Interviewer: An arginine on one of the target's helices stands out, met by both the framework and loops of our nanobody. The target is a SPOR domain-containing protein from Bacteroidota.

Target sequence: MEIYASYSSDSEYYTIQVGFGTYQRAENLKSQVDVDFPGWNSKIVFDSPTYRVHVGKFKTKLEAERRFIEVRQKYPASLLLRPEKSLR

Starting nanobody: QVKLQESGGGLVQPGESLTLSCAVSVRISSLYVVGWYRQAPGKQREMVASILSSGLIYYLDSVKGRFTVSRDNTKNTVKLQMNSLKPEDTAIYYCNALKVPRRGAIAYWGQGTQVTVSS

Modelled complex:
């Protein structure tokens, strides 16, 4: 397990966590993320005690890393999350 | 806490080279991303170069072929070699690192170092 993906999704895809905080902070962040990355499937996930904003669904590590760079342009504290079951 | 200290900025003429260095207070191998951003007066901050822990390296299109980012895990430094400098490269350059503790990612920034390329 890479130390950089300390929290993984339950799904079979990579995703990008763009931020976290209170529910209101997460809602505000999700709204901005939807403007910045239209069509990039975003959601709020609860991970006690914070709410996390995820964006994107990627099947491969290579694509996920490239998209992660795009997200980091606007959101430098983003984290690339690998799937709980790695896609091959 | 991760502390980042840049050095190597200065005033140069077009076509000259500079090497920026960033001293990192922790092992670079513990960082998920290291790299450089820059911000010119009146402009938005932009990512210049990044190295992911996977080894993937990104460069801003306008610096590709002129800039090289590298890391030295033994010396705990991140370097940006800047060749063929142009006036449009004038900016404050910031070292950046991403650390991933249990509760999420934290971005760290240096104080910045000025690079000025005379017109």
């Amino acid at each position: 397990m890479e130390i950089y993906a300390s929290y993984s999704s339950d799904s079979e895809y990579y995703t990008i966590q763009v931020g976290f905080g209170t529910y209101q902070r997460a809602e505000n962040l999700k709204s901005q993320v939807d403007v910045d990355f239209p069509g990039w499937n975003s959601k709020i996930v609860f991970d006690s005690p914070t709410y996390r904003v995820h964006v994107g669904k990627f099947k491969t590590k290579l694509e996920a890393e490239r998209r992660f760079i795009e997200v980091r342009q606007k959101y430098p504290a983003s984290l690339l999350l690998r799937p709980e079951k790695s896609l091959r | 806490q991760v502390k980042l200290q840049e050095s190597g900025g200065g005033l140069v003429q077009p076509g000259e080279s500079l090497t920026l260095s960033c001293a990192v207070s922790v092992r670079i191998s513990s960082l998920y991303v290291v790299g450089w951003y820059r911000q010119a007066p009146g402009k938005q901050r932009e990512m210049v170069a990044s190295i992911l822990s996977s080894g993937l390296i990104y460069y801003l299109d306008s610096v590709k072929g002129r800039f090289t980012v590298s890391r030295d895990n033994t010396k705990n430094t991140v370097k940006l070699q800047m060749n063929s400098l142009k006036p449009e490269d004038t900016a404050i350059y910031y070292c950046n690192a991403l650390k991933v503790p249990r509760r999420g990612a934290i971005a760290y920034w240096g104080q910045g170092t000025q690079v000025t390329v005379s017109s």

How do they meet?

Designer: That is target Arg72. Numbering each chain sequentially, binder Val33 and Met47 pack against it, Asn96 hydrogen-bonds to it, and Tyr37 bonds to its backbone. CDR2 lies along the same helix, while CDR3 reaches nearby loops and strands. All structures and binding effects here are computed estimates, untested by experiment. We compare each variant with the reference, the best design so far.

Interviewer: True or false: the Y32E, R103H variant would outperform the starting binder.

Designer: True, it is predicted to. In CDR1, Tyr32 packs on target Tyr4 and Phe68, whereas Glu32 only grazes target Leu79. In CDR3, His103 keeps the backbone hydrogen bond to target Arg52 but loses the packing on Pro49. These thinner contacts don't explain the gain. Both edits enter the reference.

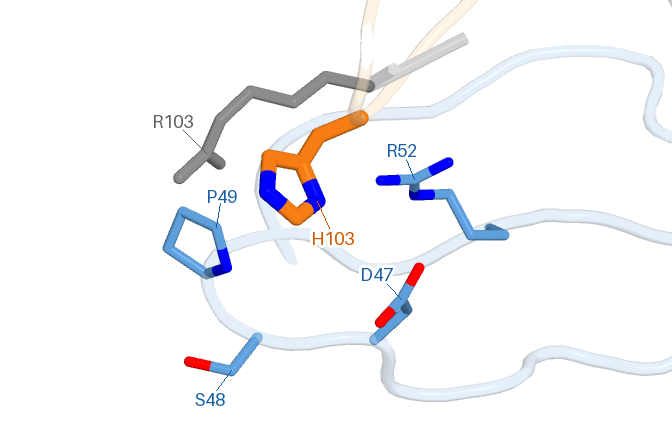
R103H near target Asp47, Pro49 and Arg52, with the old side chain gray, the new one orange and target residues blue. Dashes in these pictures mark polar contacts in a single prediction; a bond that most other predictions lack is treated as absent in the text.

Interviewer: Can the L56F, H103R variant out-bind that reference?

Designer: Yes, the prediction says it can. In CDR2, Phe56 packs on target Glu65 as leucine does, with a broader face. The restored Arg103 adds a salt bridge to target Asp47 and a hydrogen bond to the Ser48 backbone, though it sits near the like-charged Arg52. Either edit could be responsible, and both carry forward.

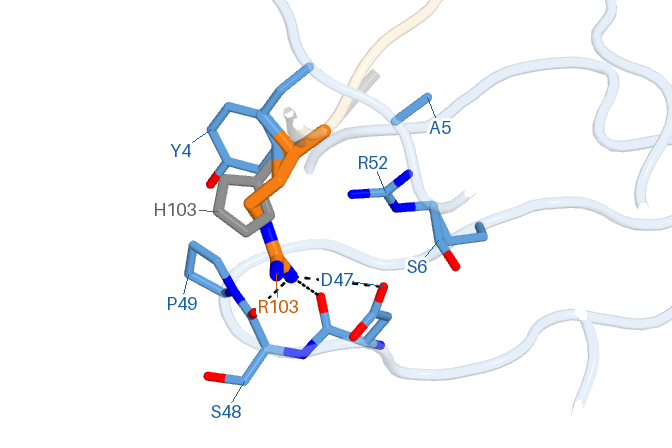
H103R beside target Asp47, Ser48 and Arg52.

Interviewer: Before I order L52Q with F56L, does the pair hurt binding?

Designer: Yes, predicted binding suffers badly. In the reference, CDR2's Leu52 packs on target Glu65 and Phe68, and Phe56 on Glu65. The variant has no reliable placement. A polar amide may suit the Phe68 surface poorly, but the ring at binder position 56 disappears too, so the blame can't be divided.

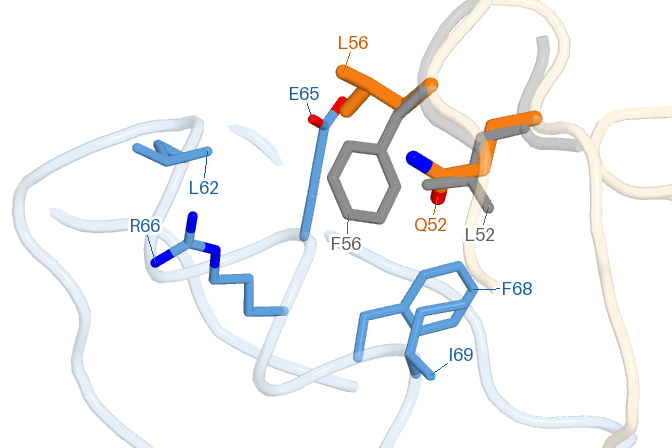
L52Q and F56L overlaid on the reference pose, near target Glu65, Phe68 and Ile69.

Interviewer: Is L52Q with S54D an improvement or a regression?

Designer: A large predicted regression, again without a dependable pose. Binder Ser54 hydrogen-bonds to target Glu65, and aspartate would put a negative charge beside that carboxylate. Gln52 is common to both losses, which makes it suspect without isolating it.

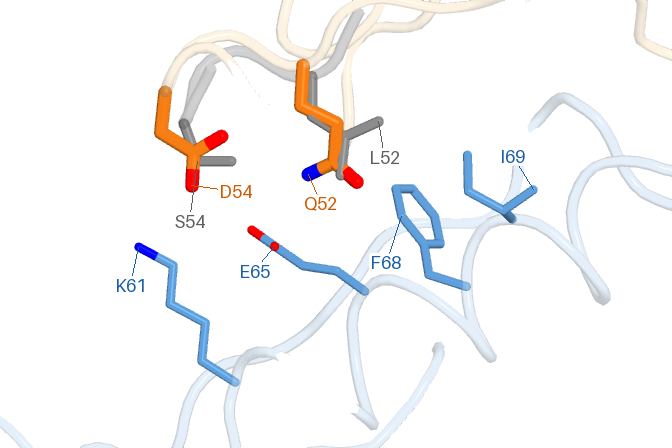
L52Q and S54D overlaid on the reference pose, near target Lys61, Glu65 and Phe68.

Interviewer: How does L98Y change affinity?

Designer: It probably lowers it sharply. Leu98 in CDR3 rests on target Ala77, in a loop. With tyrosine, the complex can't be modelled with confidence. My inference is that a long, rigid ring doesn't fit where leucine does.

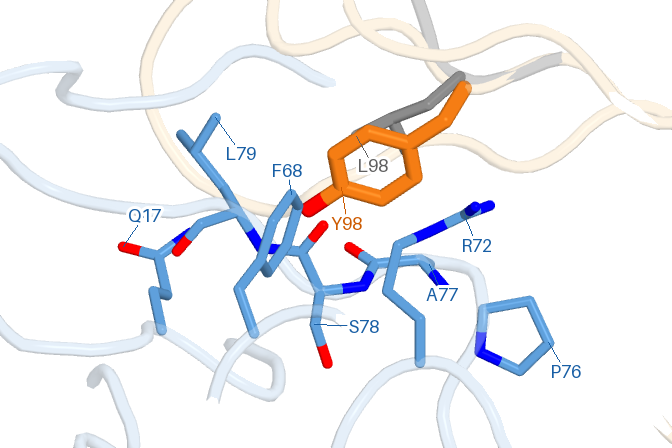
L98Y overlaid on the reference pose, near target Arg72, Pro76 and Ala77.

Interviewer: True or false: R102N with R103Q would beat the reference.

Designer: False, they are predicted to roughly tie. Binder Arg102 only brushes target Ser6, and Asn102 finds no lasting partner. Gln103 gives up the Asp47 salt bridge and the hydrogen bonds, just skimming target Phe20, Pro49 and Arg52. Relief of repulsion from Arg52 might offset those losses. The reference stays.

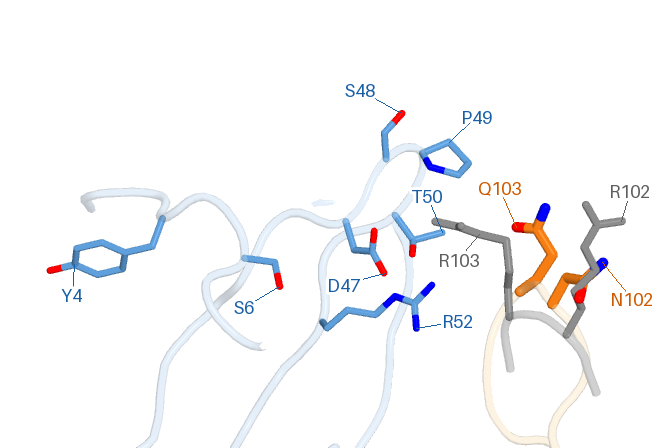
R102N and R103Q near target Ser6, Asp47, Pro49 and Arg52.

Interviewer: Can E32Y with V33L bind more tightly?

Designer: No, it falls far short in the prediction, with no trustworthy pose. Binder Glu32 only grazes target Arg82 in this reference, while Val33 packs on target Phe68 and Arg72. The starting design accommodates Tyr32, so I suspect crowding by the longer Leu33, though that edit never appears alone.

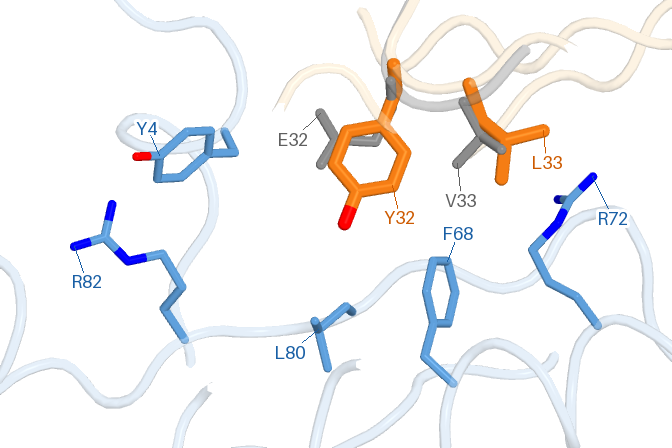
E32Y and V33L near target Phe68, Arg72 and Arg82.

Interviewer: Would E32R hurt binding?

Designer: No, it is predicted to be essentially neutral. Arg32 trades the faint touch on target Arg82 for packing on Met1, Glu2 and Ile3, with hydrogen bonds to the Glu2 and Tyr4 backbones. Binder Leu52, Ser53 and Ser54 also pick up this N-terminal stretch. A chain end may be too mobile to reward those contacts. Glu32 stays.

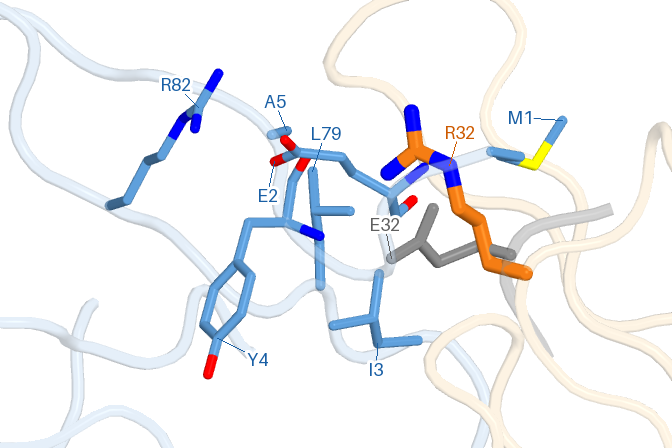
E32R with target Met1, Glu2, Ile3, Tyr4 and Arg82.

Interviewer: Is P101I a step forward or back?

Designer: A large step forward in predicted binding. Neither proline nor isoleucine at this CDR3 position holds a steady target contact. Nearby, however, binder Arg103 gains a backbone hydrogen bond to target Gln17 and packs on Phe20. Removing proline's backbone constraint may let the loop settle against the target's strands. This becomes the reference.

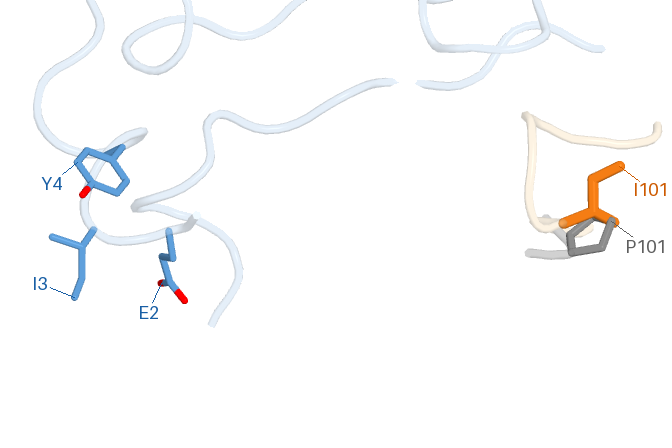
P101I with target Glu2, Ile3 and Tyr4.

Interviewer: What do Y58R and A105P together do to affinity?

Designer: They probably reduce it greatly, and no convincing pose emerges. In the reference, Tyr58 in CDR2 packs on target Ile69, and Ala105 in CDR3 on target Leu79. Arginine brings charge to a hydrophobic contact, and proline restricts the loop's backbone. Either could be costly.

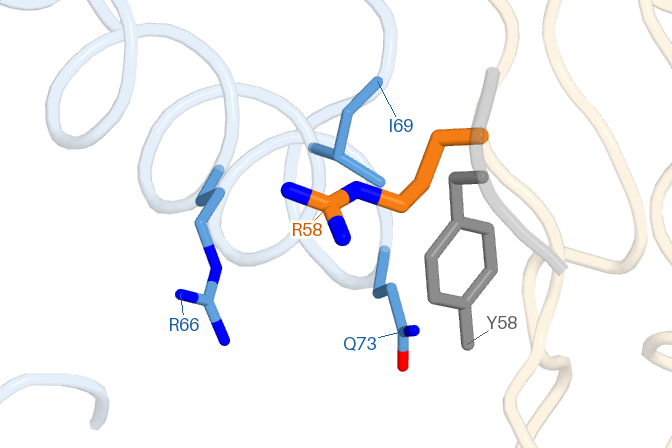
Y58R near target Arg66, Ile69 and Gln73.

Interviewer: True or false: S54T with Y58L would outperform the reference.

Designer: False, it is expected to do far worse. Locally, little looks amiss: Thr54 keeps the hydrogen bond to target Glu65 and adds packing on Lys61, while Leu58 still meets Ile69. But binder Met47 loses its packing on target Arg72, and binder Val100 on target Leu79. The pair may shift how the whole nanobody sits.

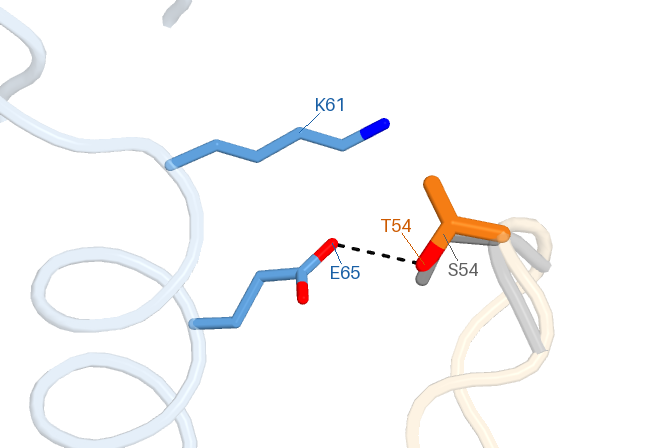
S54T beside target Lys61 and Glu65.

Interviewer: Can E32Q out-bind the reference?

Designer: No, its predicted binding is weaker. In the current reference, Glu32 forms a salt bridge with target Arg82. Neutral Gln32 packs on target Ile3 instead, and binder Ser53 gains contacts with Glu2 and Ile3. The lost charge pair plausibly matters here, although the tie with Arg32, on an earlier reference without that bridge, cautions against a general rule.

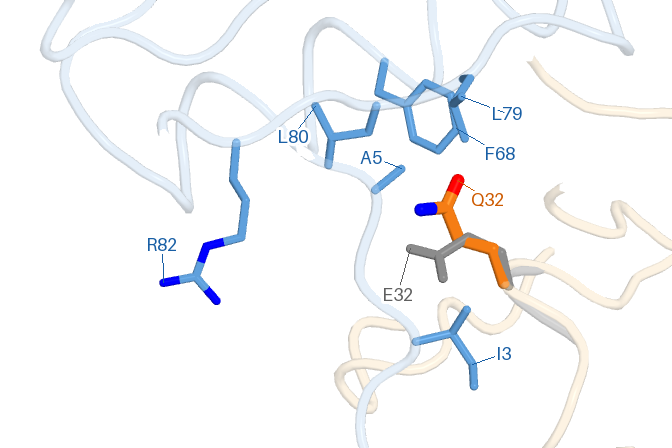
E32Q near target Ile3 and Arg82.

Interviewer: Before I order R103L with G104F, is there a cost to binding?

Designer: Yes, the prediction is worse. Leu103 keeps the backbone hydrogen bonds to target Gln17 and Arg52, but packs on Tyr7 instead of Phe20. Phe104 packs on target Phe20 and Thr50, where glycine makes only glancing contact. The contacts don't explain the decline, though the loop may miss glycine's flexibility.

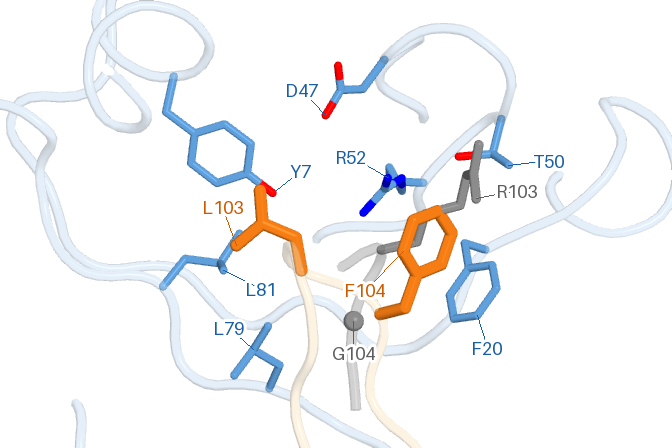
R103L and G104F near target Tyr7, Phe20, Thr50 and Arg52.

Interviewer: Is S53N with L98F an improvement or a regression?

Designer: A severe predicted regression, leaving the binder's position uncertain. Ser53 in CDR2 hardly reaches target Arg82, whereas Leu98 packs on target Ala77. The result echoes L98Y and suggests that rings fit poorly there, but Asn53 could contribute.

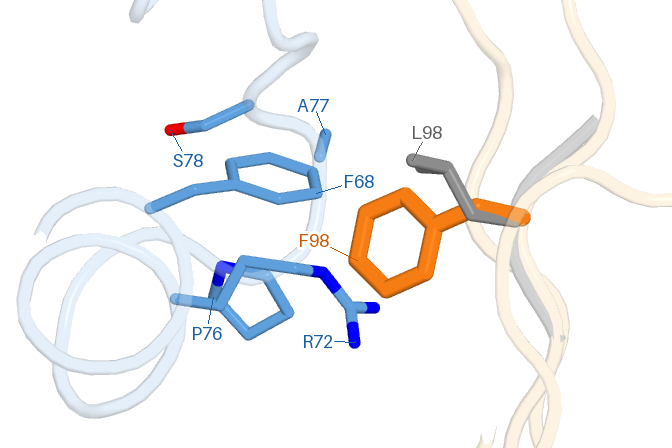
L98F overlaid on the reference pose, near target Arg72, Pro76 and Ala77.

Interviewer: How does L52F affect affinity?

Designer: It probably lowers it a great deal. Leucine packs on target Glu65 and Phe68, phenylalanine on Phe68 and Ile69. Binder Tyr37 gains a hydrogen bond to target Arg72, and binder Arg103 a salt bridge to Asp47. Yet binder Val33 loses target Phe68, and binder Met47 loses its packing on Ile69 and Gln73. The ring seems to push its neighbors off the helix, so being hydrophobic isn't enough.

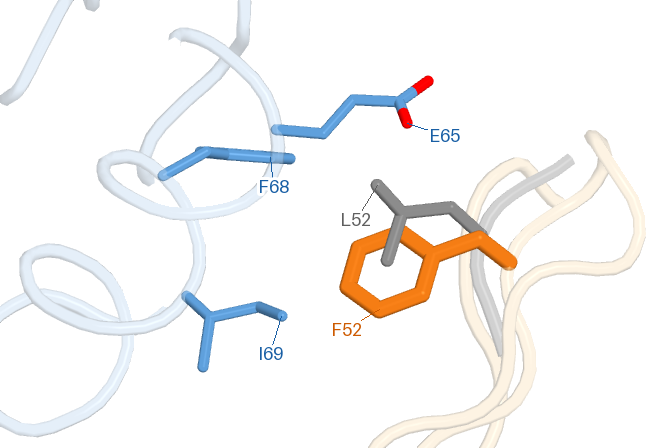
L52F against target Glu65, Phe68 and Ile69.

Interviewer: True or false: F56Y would bind better than the reference.

Designer: False, the prediction puts them about level. Both rings pack on target Glu65 and Arg66, and tyrosine also reaches Leu62. Its hydroxyl gains no hydrogen bond to the target, so the shared ring probably does the work. Phe56 stays.

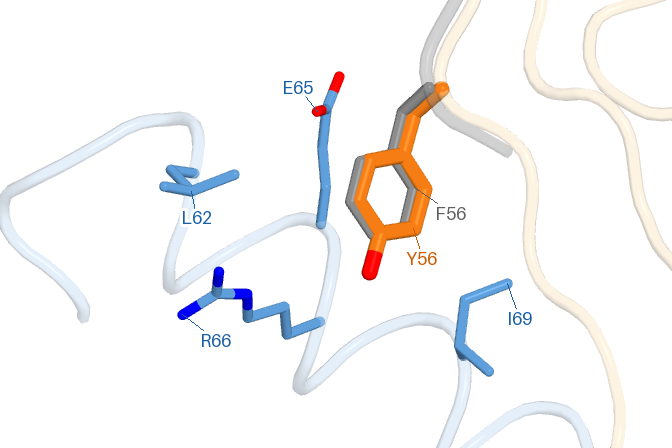
F56Y beside target Leu62, Glu65 and Arg66.

Interviewer: Can A105F out-bind the reference?

Designer: No, it is predicted to fall far short, with no credible docking. Binder Ala105 packs on target Leu79 with just a methyl group, and there is probably no room for a ring.

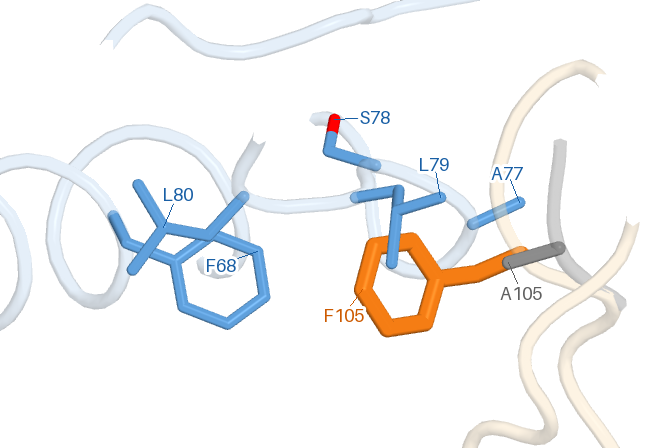
A105F overlaid on the reference pose, near target Ala77, Ser78 and Leu79.

Interviewer: Which design comes out best overall?

Designer: The one carrying Y32E, L56F and P101I, with Arg103 as in the start. It has a confidently modelled interface and far better predicted binding than the starting nanobody.

Final sequence: QVKLQESGGGLVQPGESLTLSCAVSVRISSLEVVGWYRQAPGKQREMVASILSSGFIYYLDSVKGRFTVSRDNTKNTVKLQMNSLKPEDTAIYYCNALKVIRRGAIAYWGQGTQVTVSS

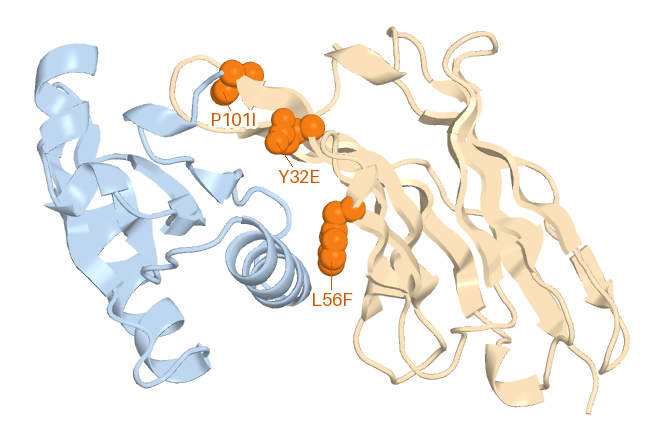
The final complex, with the target pale blue, the binder pale orange and side chains that differ from the start as orange spheres.

Interviewer: So what does this target want from a binder?

Designer: The predictions favor a close fit along the helix bearing target Glu65, Phe68, Ile69 and Arg72. On the binder, that means modest aliphatic side chains at Val33 and Leu52, packing from Met47 and Tyr58, and either phenylalanine or tyrosine at 56. Binder Ser54 hydrogen-bonds to Glu65, Tyr37 and Asn96 hold Arg72, and Glu32 pairs with target Arg82.

Around target Pro76, Ala77 and Leu79, they favor nonpolar contacts from binder Leu98, Val100, Ala105, Ala107 and Trp109. They also prefer isoleucine to proline at binder position 101, with the backbone of 103 bonded to target Gln17 and Arg52.

They argue against aromatic rings at binder positions 52, 98 and 105 and, less certainly because the edits come in pairs, against a polar residue at 52, an acid at 54, extra bulk at 33 or replacing Tyr58. Added contacts with the target's N-terminus bring no predicted gain.